Client: Which surface of the target does this antibody Fv cover?

Consultant: It covers several strands, their neighboring loops and a short helix on an Ssb-like OB fold protein, a single-stranded DNA binding protein from unclassified Candidatus Bathyarchaeota. The structures are modeled, so every effect on binding is a prediction, not a measurement.

Client: The target sequence is: MQKDNKILYIDDLKPGMNRVNLEAKIIEASKLKEIIARGKERRILELIIEDKTGSIKLVLWDEKSSLSFKVGDTIKIFNGFVSSYRGEWRINVGKYGDAIINSQ

The starting Fv is: VH: QVQLVESGGGLIQPGGSLRLSCAASGFTKYPAPMSWVRQAPGKGLEWVSVILRDGRAKYADSVKGRFTISRDNSKNTLYLQMNSLRAEDTAVYYCAREDPTRRVLVYWGQGTLVTVSS VL: QSALTQPPSASGSPGQSVTISCTGTSSDVGYYDFVSWYQQHPGKAPKLMIYEDGGPPSGVPDRFSGSKSGNTASLTVSGLQAEDEADYYCSSIAGSPRSRVFGGGTKLTVL

Structure prediction before any mutation:
């Protein structure tokens, strides 16, 4: 993890941001999905996360989609990136990022 | 289901004050920012103010220092306190709410008319 | 606040396509890449027609579409119908602090 990344709130996020770090509570989860992205089969897990400022969709890609969690857990995100799809802004955690479940 | 209802508009003299209310009902479990947007007669939409989930507020320059947005979460009601009213504040005032995960104004009330005139 | 610039009017005949532009400065468009579109009939509240990425929400006809090229977002209404006669506003989120801007509006007339 990069030690100089600053912690952000959800309301600070905009598409195009990278190296995003934040802490939030999981309030909703989808089932695992298999999709085709840029010609490749990928797995994603979609969550809704919230902090005191707002809510956003979280997309966990590939091996990150195997995260063990419960709704209500606190999740810490390191080196995420923000994108938009059909008007829905989302933070993504892929190969170079991380998502950690703990009571923090 | 989802409904926003504004009230508190009326006729007021310049320099006067009004408090607008927006009663919200039927919304989902995901809180979202709420805004006031106004429209002067025959003119376009003008964003006035937003209140964020954590109570932080932002204002258009034209109303800063005169208007205060607030929210009572126990009553599910948004307020706009308007002080030192001017003729140019004459407008229909709409209450609007964002989708929880989209930064667009999905839900709108029907508006309440504020007329500032001698 | 920086304005998003729209033509004051547009027109088309039934069945035609009409495109309404929404242009910002490079700082506005570069920061506010995601432009949404609202329709307003006289005496009514605005209605969201286009999400920021060009698709209509559920319940809005597919003949409404959005696009972006450079500093300009566009709303296209194909298969124009009489009920499409209304005012149309583009909007984007402005900066930090979290503000919103609207374009000046375009009155669409169906001939």
């Amino acid at each position: 993890m990069q030690k100089d990344n600053k912690i952000l709130y959800i309301d600070d996020l905009k598409p195009g941001m990278n190296r995003v770090n934040l802490e939030a509570k999981i309030i909703e989860a989808s089932k695992l999905k298999e999709i085709i992205a840029r010609g490749k089969e990928r797995r994603i897990l979609e969550l809704i996360i919230e902090d005191k400022t707002g809510s956003i969709k979280l997309v966990l890609w590939d091996e990150k989609s195997s995260l063990s969690f419960k709704v209500g857990d606190t999740i810490k995100i390191f080196n995420g990136f923000v994108s938009s799809y059909r008007g829905e802004w989302r933070i993504n955690v892929g190969k170079y990022g991380d998502a950690i479940i703990n009571s923090q | 289901q989802v409904q926003l209802v504004e009230s508190g508009g009326g006729l007021i003299q310049p320099g006067g004050s009004l408090r607008l209310s927006c009663a919200a009902s039927g919304f989902t479990k995901y809180p979202a920012p709420m805004s006031w947007v106004r429209q002067a007669p025959g003119k376009g939409l003008e964003w006035v103010s937003v209140i964020l989930r954590d109570g932080r507020a932002k204002y258009a320059d034209s109303v800063k220092g005169r208007f205060t947005i607030s929210r009572d979460n126990s009553k599910n009601t948004l307020y706009l306190q308007m002080n030192s009213l001017r003729a140019e504040d004459t407008a229909v005032y709409y209450c609007a709410r964002e989708d929880p995960t989209r930064r667009v104004l999905v839900y709108w009330g029907q508006g309440t008319l504020v007329t500032v005139s001698s | 606040q920086s304005a998003l610039t729209q033509p004051p009017s547009a027109s088309g005949s039934p069945g035609q396509s009409v495109t309404i532009s929404c242009t910002g400065t490079s700082s506005d468009v570069g920061y506010y890449d995601f432009v949404s579109w609202y329709q307003q009939h006289p005496g009514k509240a605005p209605k969201l027609m286009i999400y920021e990425d060009g698709g209509p929400p559920s319940g809005v006809p597919d003949r409404f579409s959005g696009s972006k090229s450079g500093n300009t977002a566009s709303l296209t209404v194909s298969g124009l119908q009489a009920e499409d006669e209304a005012d149309y506003y583009c909007s984007s989120i402005a900066g930090s602090p979290r503000s919103r801007v609207f374009g000046g509006g375009t009155k669409l007339t169906v001939l």

Consultant: Numbering is sequential along each chain. Binder residues carry VH or VL, and unlabeled numbered residues belong to the target. The baseline is the best design so far.

Client: What happens with glycine in place of VH Arg56, tyrosine in place of VL Phe34 and proline in place of VL Tyr51?

Consultant: That design is far inferior by the score. In the baseline, VH Arg56 forms a salt bridge with target Asp11, VL Phe34 rests against Pro15 and Ser84, and VL Tyr51 grazes Arg86 and Gly87. The variant cannot be placed reliably, and no single change can be blamed.

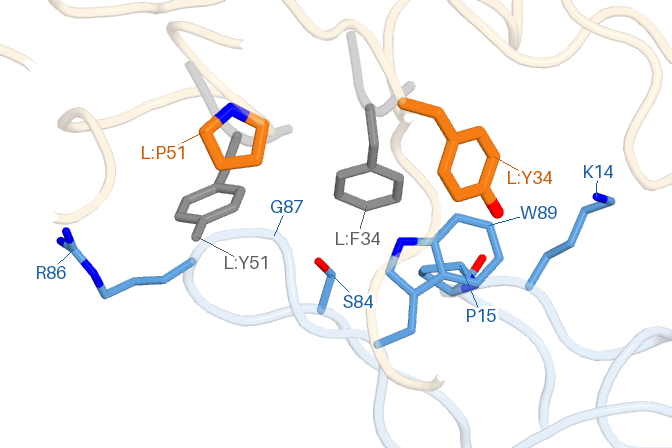
Tyrosine in place of VL Phe34 and proline in place of VL Tyr51, overlaid on the baseline pose, with old side chains gray, new ones orange and target residues, including Pro15, Ser84 and Arg86, blue. Dashes in these pictures mark polar contacts in a single prediction; the text counts only contacts that most of the models share.

Client: And arginine in place of VL Tyr31, threonine in place of VL Gly95 and lysine in place of VL Arg98?

Consultant: By the score, it is far inferior. VL Tyr31 normally lies against target Lys14, VL Arg98 pairs with Asp11, and VL Gly95 has no lasting contact. Lysine keeps the positive charge, but the new pose is too uncertain to show whether the salt bridge survives.

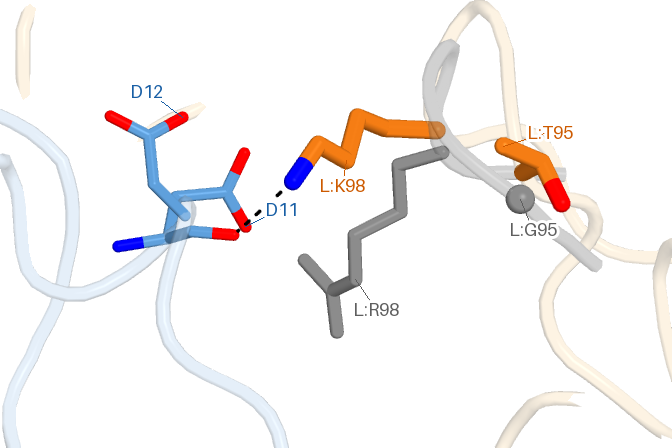
Lysine in place of VL Arg98 and threonine in place of VL Gly95, with target Asp11 and Asp12.

Client: How about histidine in place of VH Tyr30, valine in place of VH Arg103 and asparagine in place of VL Arg98?

Consultant: This too is far inferior by the score, with no dependable pose. In the baseline, VH Tyr30 hydrogen-bonds to target Glu28, VH Arg103 bonds to the Ile10 backbone and leans on Trp89, and VL Arg98 pairs with Asp11. Removing positive charge near that acidic helix may be costly.

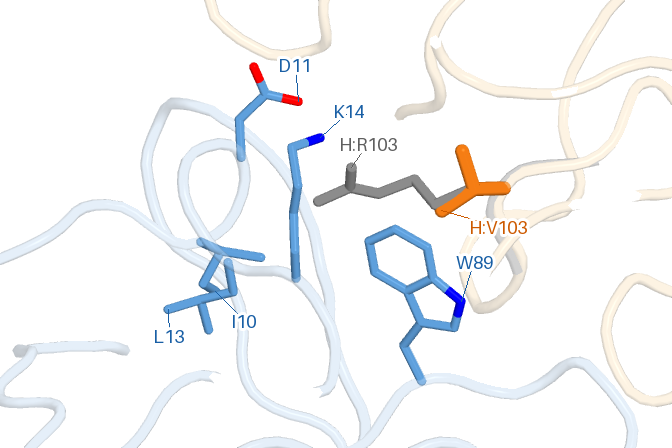
Valine in place of VH Arg103, overlaid on the baseline pose, with target Ile10, Asp11 and Trp89.

Client: What does serine in place of VH Thr101 do?

Consultant: The result is inferior by the score. This CDR-H3 threonine nestles against target Ile48, Ile56 and Glu88, hydrogen-bonds to Glu88 and pairs backbone to backbone with Trp89. Serine keeps the hydroxyl but lacks the methyl group, which probably fills space beside the isoleucines. Its own contacts are unresolved.

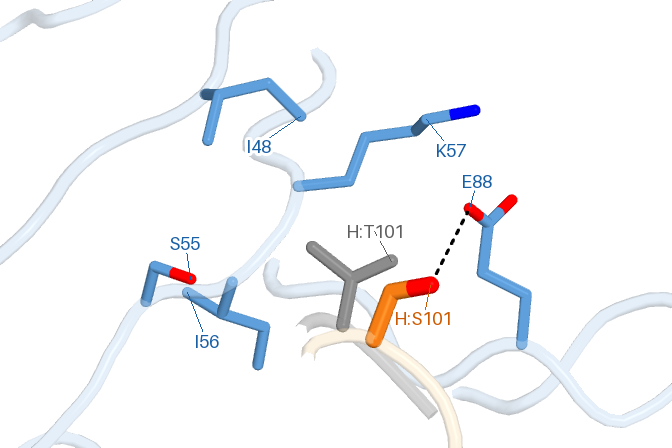
Serine in place of VH Thr101, with target Ile48, Ile56 and Glu88.

Client: And isoleucine in place of VH Pro31?

Consultant: It is superior by the score and becomes the baseline. The proline only brushes target Glu50 and Ser55, and isoleucine makes no consistent contact, so contacts do not explain the gain. Releasing proline's backbone constraint might suit CDR-H1.

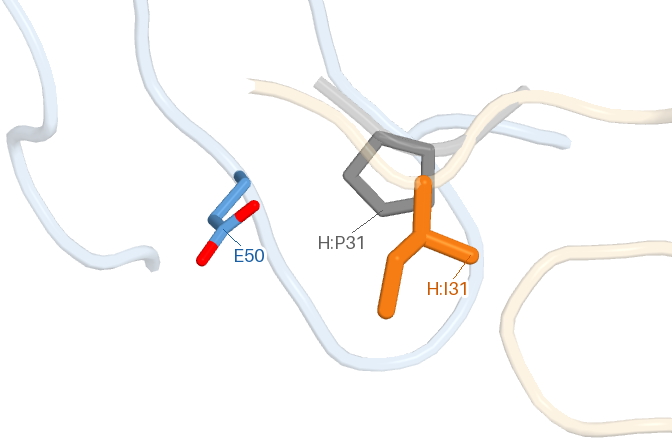
Isoleucine in place of VH Pro31, with target Glu50.

Client: What about methionine in place of VH Arg56, threonine in place of VH Pro100 and asparagine in place of VL Gly54?

Consultant: Against the new baseline, that is far inferior by the score. Methionine cannot reproduce the arginine's salt bridge to target Asp11. VH Pro100 only skims Ser55 and VL Gly54 has no stable contact, though both could shape their loops. No trustworthy pose emerges, and the cause stays open.

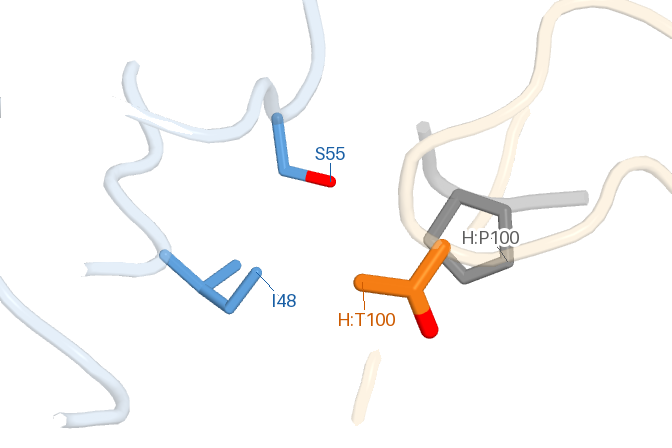
Threonine in place of VH Pro100, with target Ile48 and Ser55.

Client: How does isoleucine in place of VH Arg103 fare?

Consultant: It is far inferior by the score. In this baseline, the arginine hydrogen-bonds to the backbone of target Ile10, Asp11 and Leu13 and lies against Trp89. The variant's placement is uncertain, but isoleucine, like the earlier valine, lacks arginine's reach and side-chain donors, a likely reason for the loss.

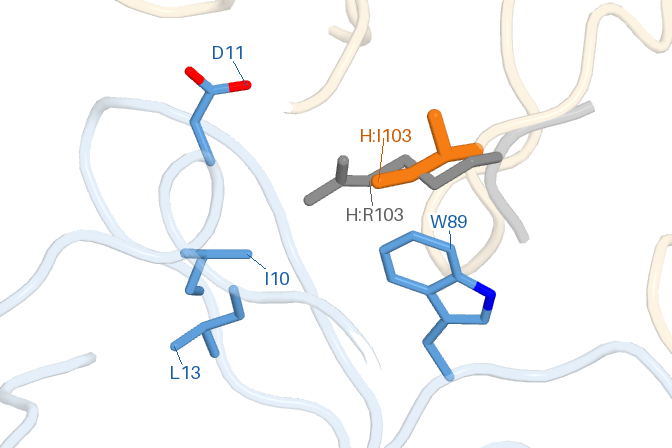
Isoleucine in place of VH Arg103, with target Ile10, Asp11, Leu13 and Trp89.

Client: What comes of lysine in place of VH Thr28, arginine in place of VH Leu52 and phenylalanine in place of VL Tyr51?

Consultant: This design is far superior by the score, and all three changes enter the baseline. Where leucine simply touches target Asp11, VH Arg52 adds a salt bridge and reaches Thr53. VL Phe51, a framework residue, settles against Arg86 and Gly87, which tyrosine only grazes. VH Lys28 brushes Glu28, where threonine has no regular contact.

Elsewhere, VH Arg103 gains a bond to the Ser55 backbone, VL Phe34 meets Lys14 and VL Glu52 packs against Trp89. VH Arg56 loses its bridge to Asp11, and VH Arg53 and VH Asp54 shed some packing. The new charge pairing plausibly helps, but no change is isolated.

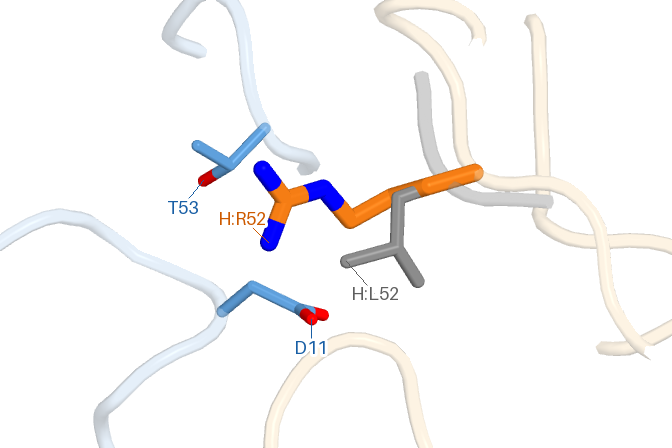
Arginine in place of VH Leu52, with target Asp11 and Thr53.

Client: And asparagine in place of VH Tyr30, glutamine in place of VH Arg52 and histidine in place of VH Thr101?

Consultant: By the score, the combination is far inferior, and its pose is unsettled. Glutamine gives up the charge that pairs with target Asp11, asparagine removes the ring against Ile27, and histidine may crowd threonine's niche beside Ile48 and Ile56. Any of these could contribute.

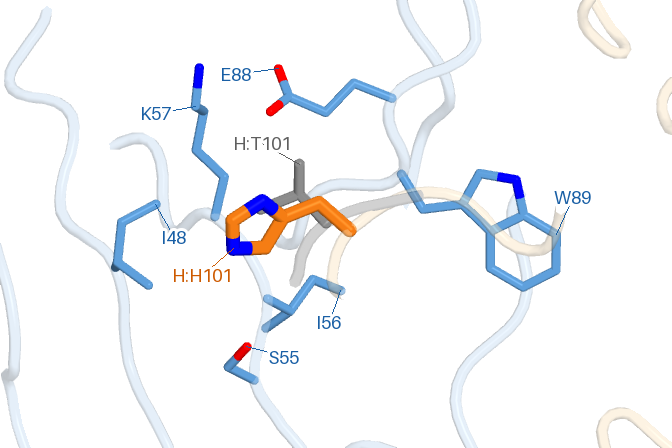
Histidine in place of VH Thr101, with target Ile48, Ile56, Glu88 and Trp89.

Client: What about isoleucine in place of VH Arg53?

Consultant: That is far inferior by the score. Arginine forms a salt bridge with target Glu50 and hydrogen-bonds to the Asp51 backbone, whereas isoleucine merely rests on Thr53 and Gly54. Backbone bonds from VH Asp54 to Lys52 and VH Pro100 to Ser55 also disappear, suggesting that the arginine helps position nearby loops.

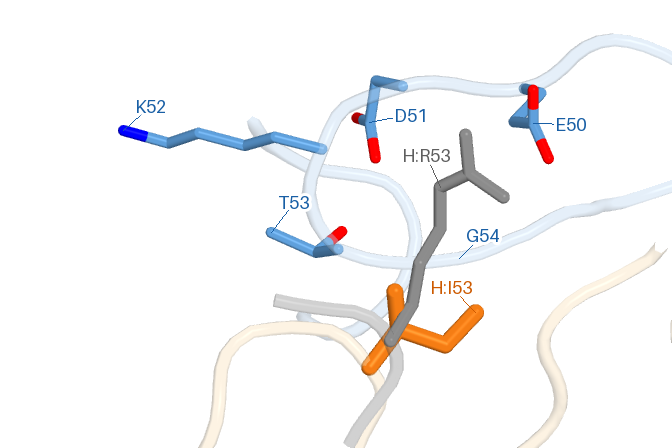
Isoleucine in place of VH Arg53, with target Glu50, Asp51, Thr53 and Gly54.

Client: Suppose it has isoleucine in place of VH Pro100, asparagine in place of VH Arg102 and leucine in place of VL Phe51?

Consultant: Then it is far inferior by the score. Isoleucine trades proline's backbone bond to target Ser55 for contact with Ile48. Asparagine hardly reaches Gly87 and Glu88, and leucine hardly reaches Arg86 and Gly87, where their larger predecessors pack. VL Phe34 also loses Lys14. Thinner coverage of the Gly87 loop may be part of the cost.

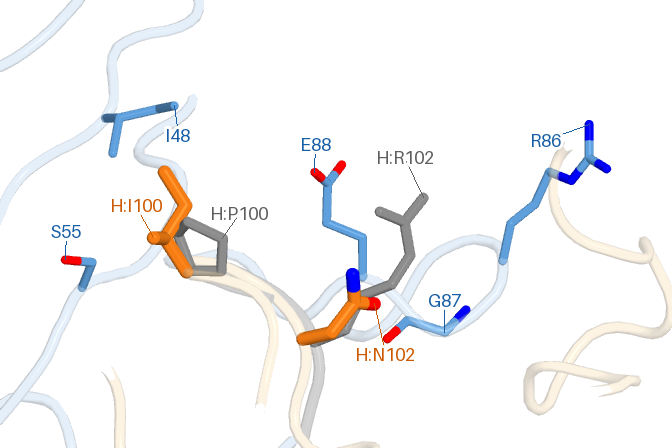
Isoleucine in place of VH Pro100 and asparagine in place of VH Arg102, with target Ile48, Ser55, Gly87 and Glu88.

Client: How does serine in place of VH Arg53 compare?

Consultant: It is far inferior to the baseline by the score. Serine hydrogen-bonds to the target Lys52 backbone but forfeits the links to Glu50 and Asp51, and the same neighboring backbone bonds vanish as with isoleucine. This position seems to need arginine's length and charge.

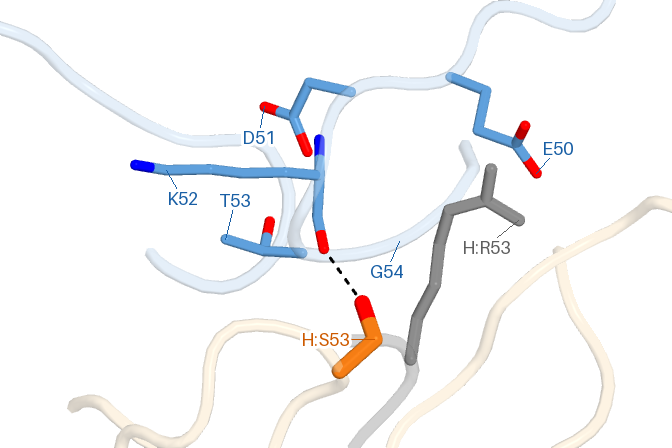
Serine in place of VH Arg53, with target Glu50, Asp51 and Lys52.

Client: And threonine in place of VH Tyr30, isoleucine in place of VH Arg53 and isoleucine in place of VL Phe34?

Consultant: The design is far inferior by the score and has no credible placement. It removes the rings lying against target Ile27 and against Lys14, Pro15 and Trp89, plus the charge facing Glu50. VH Ile53 is already very costly alone, so this says little about the other changes.

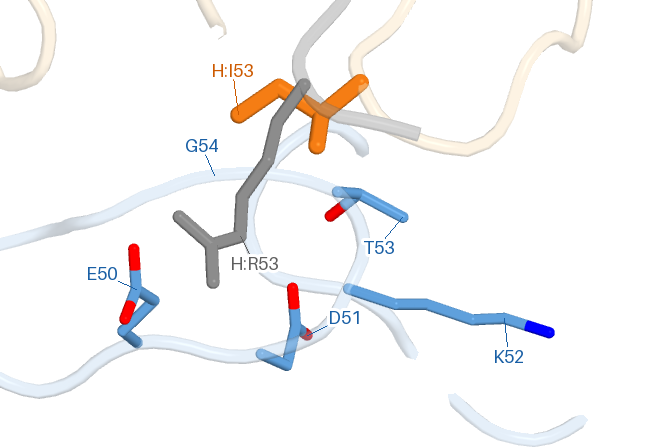
Isoleucine in place of VH Arg53, with target Glu50, Lys52 and Thr53.

Client: What does tyrosine in place of VL Phe34 do by itself?

Consultant: By the score, it is far inferior. The ring still meets target Pro15 and Trp89 but loses Lys14, and VL Ser96 stops packing against Asp11. The added hydroxyl may fit poorly in this largely nonpolar spot and nudge the VL loops.

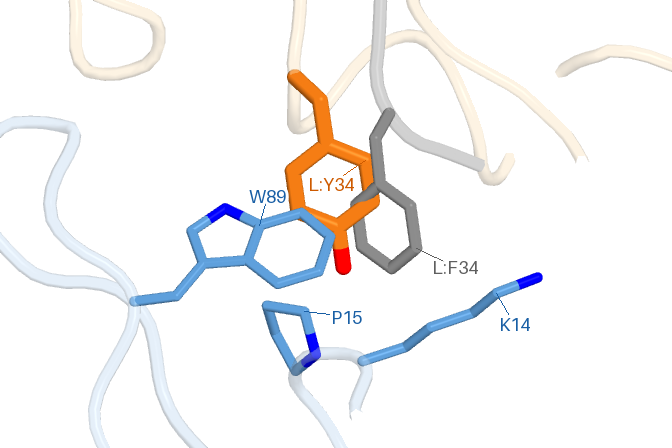
Tyrosine in place of VL Phe34, with target Lys14, Pro15 and Trp89.

Client: And histidine in place of VH Tyr30 alone?

Consultant: It is about level by the score, so the baseline keeps tyrosine. Histidine preserves the contact with target Ile27 and the hydrogen bond to Glu28, suggesting that either polar ring serves. It also packs against Glu28, which gains a salt bridge from VH Lys28, without clear benefit.

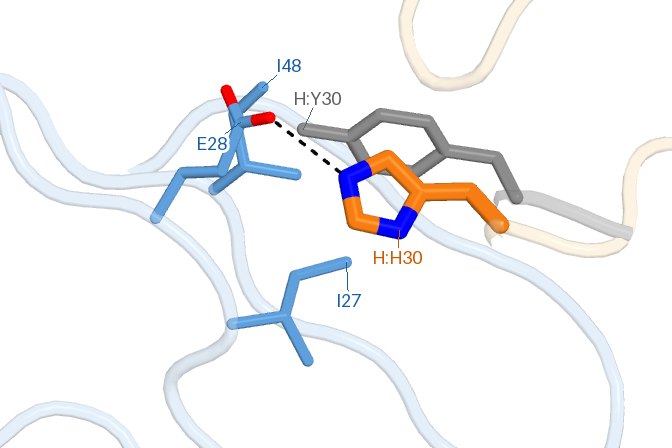
Histidine in place of VH Tyr30, with target Ile27, Glu28 and Ile48.

Client: Which design is best overall?

Consultant: The one carrying VH Lys28, VH Ile31, VH Arg52 and VL Phe51. It is far superior to the start by the score, and its interface is confidently predicted. Its sequence is: VH: QVQLVESGGGLIQPGGSLRLSCAASGFKKYIAPMSWVRQAPGKGLEWVSVIRRDGRAKYADSVKGRFTISRDNSKNTLYLQMNSLRAEDTAVYYCAREDPTRRVLVYWGQGTLVTVSS VL: QSALTQPPSASGSPGQSVTISCTGTSSDVGYYDFVSWYQQHPGKAPKLMIFEDGGPPSGVPDRFSGSKSGNTASLTVSGLQAEDEADYYCSSIAGSPRSRVFGGGTKLTVL

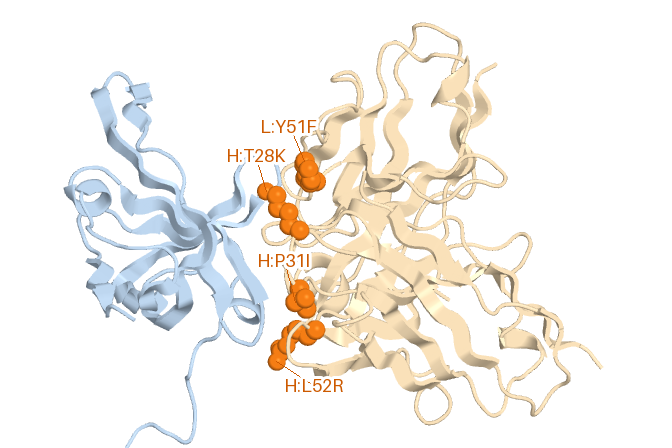
The whole final complex, with the target pale blue, the binder pale orange and side chains that differ from the start as orange spheres.

Client: So what does this target want from a binder?

Consultant: The predictions favor long, positive side chains facing its acidic residues: VH Arg53 at Glu50, and VH Arg52 and VL Arg98 at Asp11. In CDR-H3, they favor the small, branched VH Thr101 beside Ile48, Ile56 and Glu88, and VH Arg103 for backbone hydrogen bonding and packing against Trp89. Phenylalanine suits VL 34 against Lys14, Pro15 and Trp89, while tyrosine or histidine suits VH 30 at Ile27 and Glu28. VL Phe51 and VH Arg102 cover the Gly87 loop, although their support, like that for VH Arg52 and VL Arg98, comes only from combined changes.

The predictions argue against isoleucine or serine at VH 53 and a short hydrophobic residue at VH 103. They also disfavor two changes that look conservative: removing the methyl group from VH Thr101 and adding a hydroxyl to VL Phe34.